A binder for this site on the DUF1801 domain-containing protein from Ornithinimicrobium faces helices on which opposite charges lie close together, interspersed with nonpolar side chains. A charged group that attracts one neighbor can easily repel the next. The starting design is a 113-residue nanobody, numbered sequentially rather than by an antibody scheme. All structures and binding changes described here are computed, and none is measured in the laboratory.

Target sequence: MAQEETLSAAEKKAVRERARELKASQKKEKLEQALFAAIEEMPETEQKIARKVHEIVTRVAPQLTAKTWYGMPAYANENGKVVVYFQGASKFEARYSTIGFDEAAQLDEGSMWPTSWALTKLTAADAKRVAGLVRRATGEE

Starting nanobody: EVQLVESGGGVVQPGGSLRLSCVASRIIIRTASIAWYRQTPGNQRDWLATIYTDGKTNYADSVKGRFTVSRDNAKNTVYLQMNSLRPEDTALYYCRDEVFEYWGQGTLVTVSS

In the starting model, S33 in the binder's CDR1 hydrogen-bonds to target E55. In CDR2, T53 rests against the same glutamate and K56 forms a salt bridge with target E40. In CDR3, D97 pairs with target R59, while V99, F100 and E101 lie against the helices. Each mutant is built on, and compared with, the best design so far, called the template.

With T53F in place, the binder is predicted to bind the target less well. The original threonine sits against target E55, whereas the phenylalanine mutant has no reliable docked position. A large aromatic ring may fit poorly beside this carboxylate, and the template keeps T53.

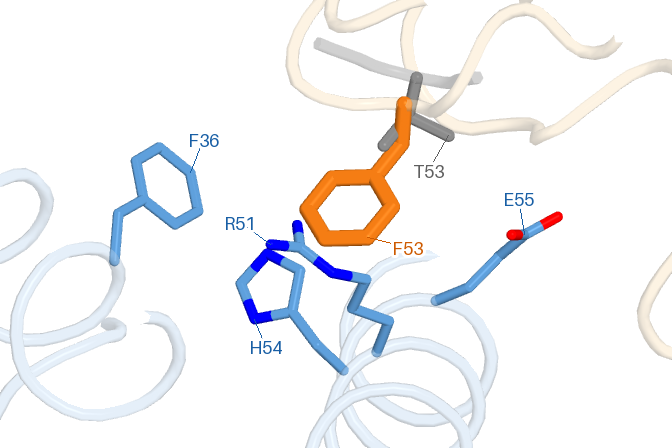
T53F is shown near target F36, R51, H54 and E55, with the old side chain in gray, the new one in orange and target residues in blue. The close-ups each come from a single predicted structure, whose polar contacts are dashed; the text counts only contacts that most of the models share.

In predicted binding, the A32S mutant is severely impaired. Binder A32 only grazes target E55 and R59, yet adding a hydroxyl leaves the complex poorly defined. Such faint contacts do not explain the loss, although the alanine may help to shape CDR1.

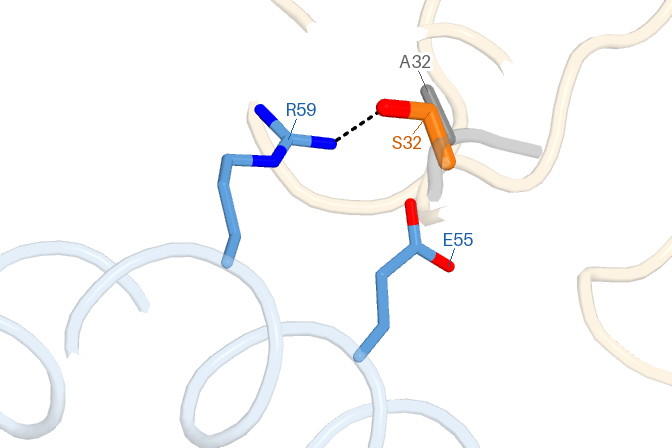
A32S is shown with target E55 and R59.

The next mutant, S33V+D97N, greatly weakens computed binding. In the template, S33 hydrogen-bonds to target E55 through both backbone and side chain, and D97 forms a salt bridge with target R59. Valine lacks the hydroxyl and asparagine lacks the charge. The mutant cannot be placed with confidence, and either substitution could be responsible.

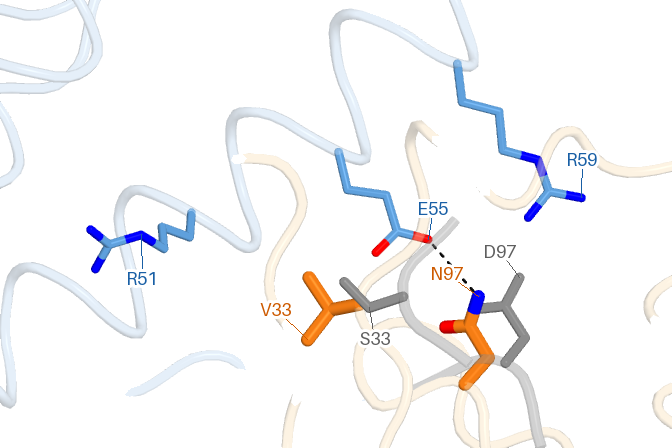
S33V+D97N is shown with target R51, E55 and R59.

T31K moves predicted binding neither up nor down to any clear degree. Binder T31 merely brushes target E55 and R59, while the longer lysine lies against R59. Any benefit from that packing may be offset by bringing positive charges together. The template is unchanged.

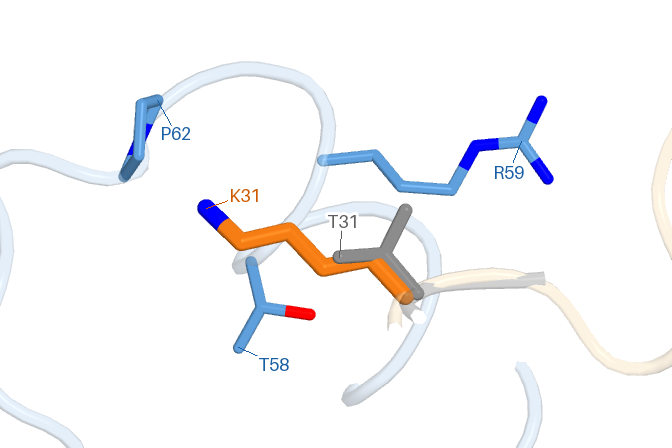
T31K is shown with target T58, R59 and P62.

The S33P mutant falls far below the template in modelled binding. Proline has neither a hydroxyl nor a backbone NH, and it restricts the conformation of the chain. The mutant's position on the target is uncertain, consistent with a need for the serine's hydrogen bonds to target E55.

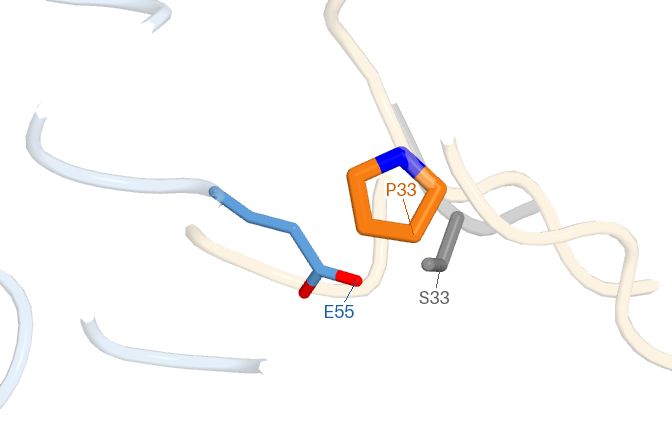
S33P is shown with target E55.

Following T31H+F100I, the binder is expected to bind much less tightly. T31 makes only marginal contact, but the ring of binder F100 bridges target I56, R59, A127, K128 and A131. The smaller, branched isoleucine probably covers this patch less well. No dependable complex emerges, however, and a contribution from the histidine cannot be excluded.

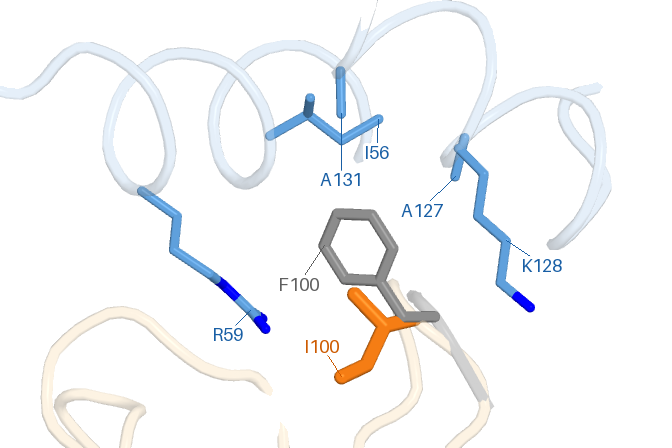
F100I, with the mutant laid onto the template's pose, is shown with target I56, R59, A127, K128 and A131.

With S33R, predicted binding is much worse. Arginine could in principle pair with target E55, the serine's hydrogen-bond partner, but the mutant finds no settled binding mode. Like valine and proline, it lacks the serine's small hydroxyl-bearing side chain, which suggests that close geometric fit matters more here than complementary charge.

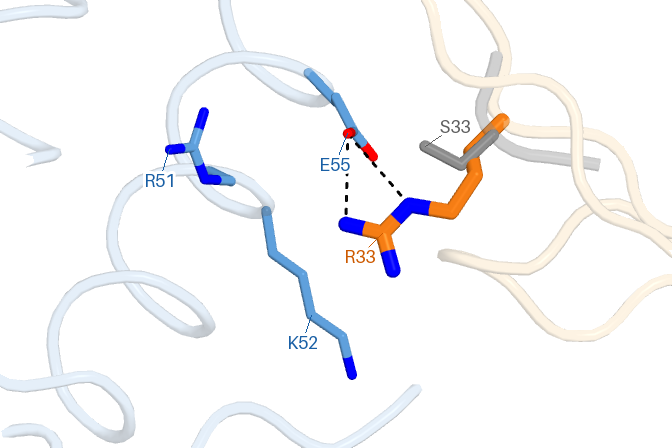
S33R is shown with target R51, K52 and E55.

The computed binding of the A32D mutant is heavily impaired. Aspartate puts a charge where alanine lightly touches target E55 and R59, and the docking becomes unreliable. Repulsion from E55 is possible, but neutral serine is also poorly tolerated, so a preference for a small nonpolar residue better fits both results.

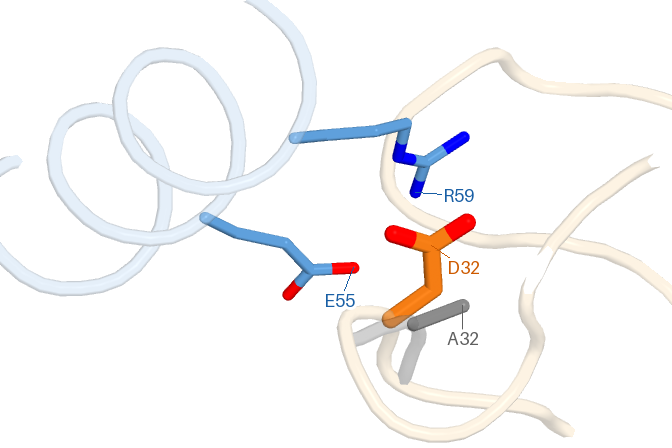
A32D, with the mutant laid onto the template's pose, is shown with target E55 and R59.

I27W+F100G pushes predicted binding sharply downward. Tryptophan adds bulk where binder I27 just reaches target R59, and glycine removes the whole side chain that spans target I56 and the helix carrying A127 and A131. The resulting arrangement is uncertain. Both mutants lacking F100 fare badly, which points toward the ring, although neither isolates it.

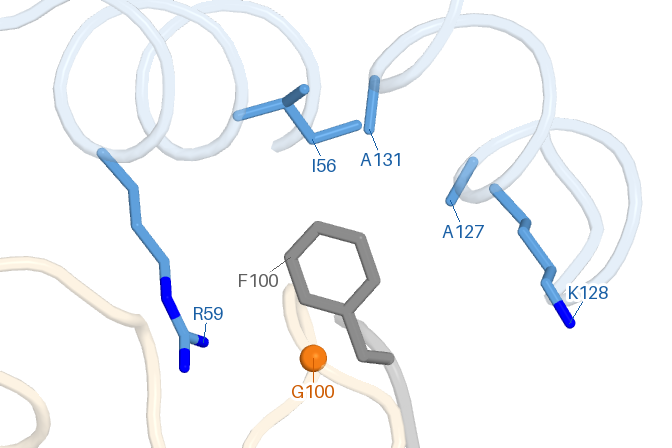
F100G is shown with target I56, R59, A127, K128 and A131.

The T31K+D97E mutant outperforms the template in predicted binding. K31 again turns a glancing contact into packing against target R59. E97, one methylene longer than aspartate, keeps the salt bridge to R59 and remains near the like charge of target E55. Elsewhere, binder Y52 gains contact with target R51 and binder D54 with target F36, while F100 loses target A131.

Because T31K alone is about neutral, the gain probably comes from D97E or from the two together. The longer acid may hold its salt bridge while letting CDR2 settle against the target. This double mutant becomes the template.

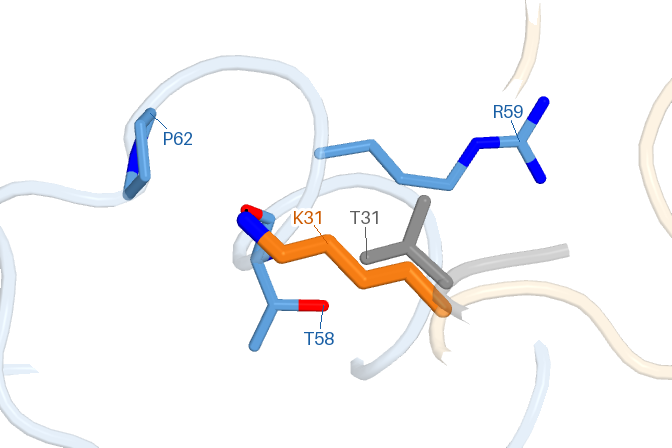
T31K, from the T31K+D97E mutant, is shown with target T58, R59 and P62.

Following E97W+E101F, the binder is expected to hold the target far more weakly. The template's E97 pairs with target R59, and its E101 lies against target A124. Replacing both acids with aromatics removes the salt bridging group and adds bulk beside a strongly charged helix. No convincing complex forms in the model, and the two effects cannot be separated.

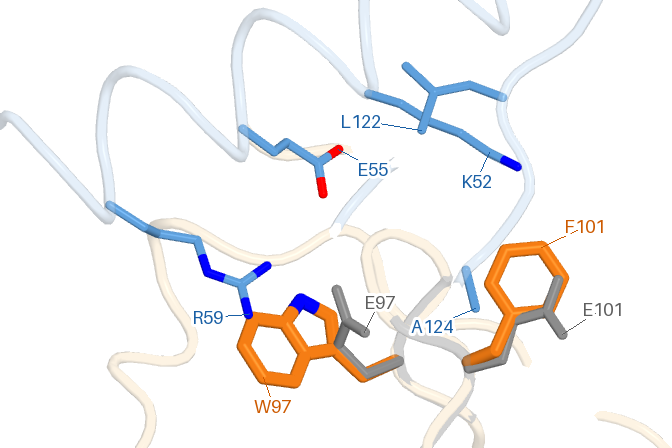
E97W+E101F, with the mutant laid onto the template's pose, is shown with target K52, E55, R59, L122 and A124.

With N58D in place, the binder is predicted to bind about as well as the template. Neither asparagine nor aspartate at this CDR2 position makes lasting contact with the target, so the new charge apparently has little to act on. The substitution is not carried forward.

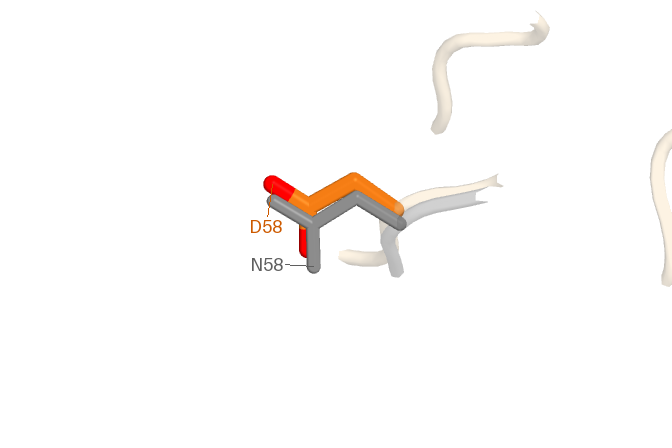
N58D is shown with no target residue close enough to be drawn.

In modelled binding, the Y52D mutant is strongly impaired. Binder Y52 lies against target R51, and aromatic rings are generally good partners for arginine. Aspartate offers an opposite charge but much less reach and surface, and the mutant lacks a well-defined placement. The ring's packing therefore seems more valuable here than a possible ion pair.

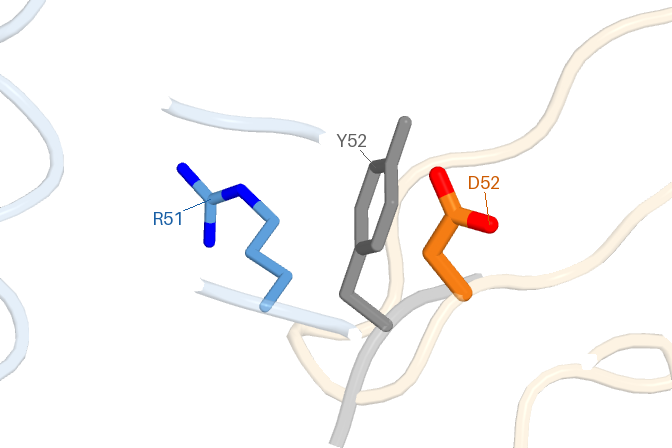
Y52D is shown with target R51.

I28D pushes predicted binding upward. Neither the old nor the new CDR1 side chain touches the target consistently, but binder F100 regains its contact with target A131. The contacts do not reveal the cause, which could be a change in loop shape or a longer-range electrostatic effect. D28 joins K31 and E97 in the template.

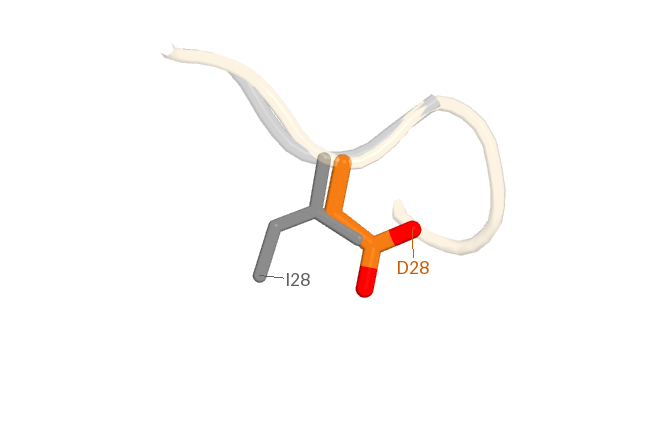
I28D is shown with no target residue close enough to be drawn.

The T53I+E101D mutant underperforms the template in computed binding. Isoleucine keeps the threonine's contact with target E55 and adds one with target F36, and the shortened acid at binder position 101 still meets target A124. These contacts do not account for the decline, and neither substitution is isolated. Together with T53F, the result hints that position 53 suits a small polar residue better than a larger hydrophobic one. The template is retained.

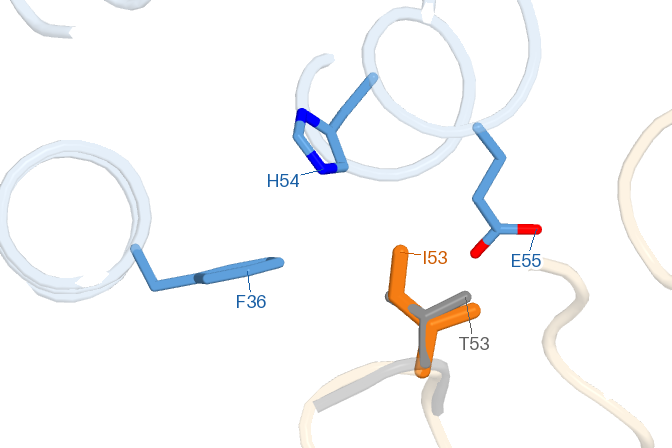
T53I is shown with target F36, H54 and E55.

The best design overall is I28D+T31K+D97E. It is predicted to bind far better than the starting nanobody, although confidence in its modelled interface is only moderate.

Final nanobody: EVQLVESGGGVVQPGGSLRLSCVASRIDIRKASIAWYRQTPGNQRDWLATIYTDGKTNYADSVKGRFTVSRDNAKNTVYLQMNSLRPEDTALYYCREEVFEYWGQGTLVTVSS

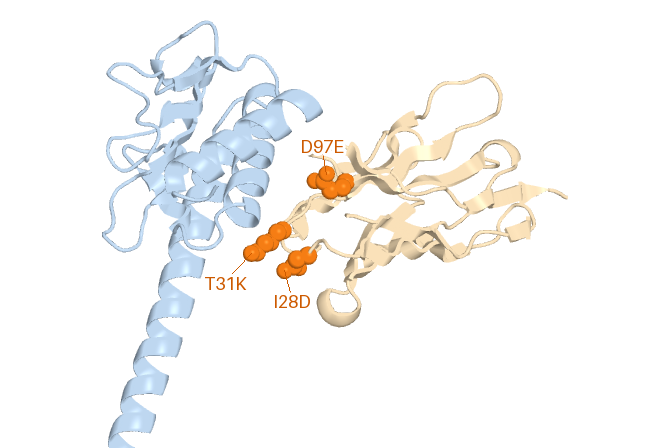
The whole final complex is shown with the target in pale blue, the binder in pale orange and the side chains that differ from the start as orange spheres.

The predictions favor a binder that meets the central target helix with closely fitted polar groups. Target E55 is best served by the hydrogen bonds of serine at binder position 33, with alanine kept at 32 and threonine at 53. Target R59 takes an acid at binder position 97, preferably glutamate in combination with K31, and also supports the packing of binder I27 and K31. In the final model, binder D54 and K56 add salt bridges to target R51 and E40, respectively, although neither is tested by substitution.

The predictions also favor keeping the aromatic contacts, with binder Y52 against target R51 and binder F100 across target I56, R59, A127, K128 and A131, flanked by binder V99 and E101. Away from direct contact, aspartate is preferred to isoleucine at binder position 28. They disfavor replacing S33, making position 32 polar, trading either ring for a smaller side chain, and putting larger hydrophobic groups in place of T53 or the CDR3 acids, though several of these inferences rest on double mutants.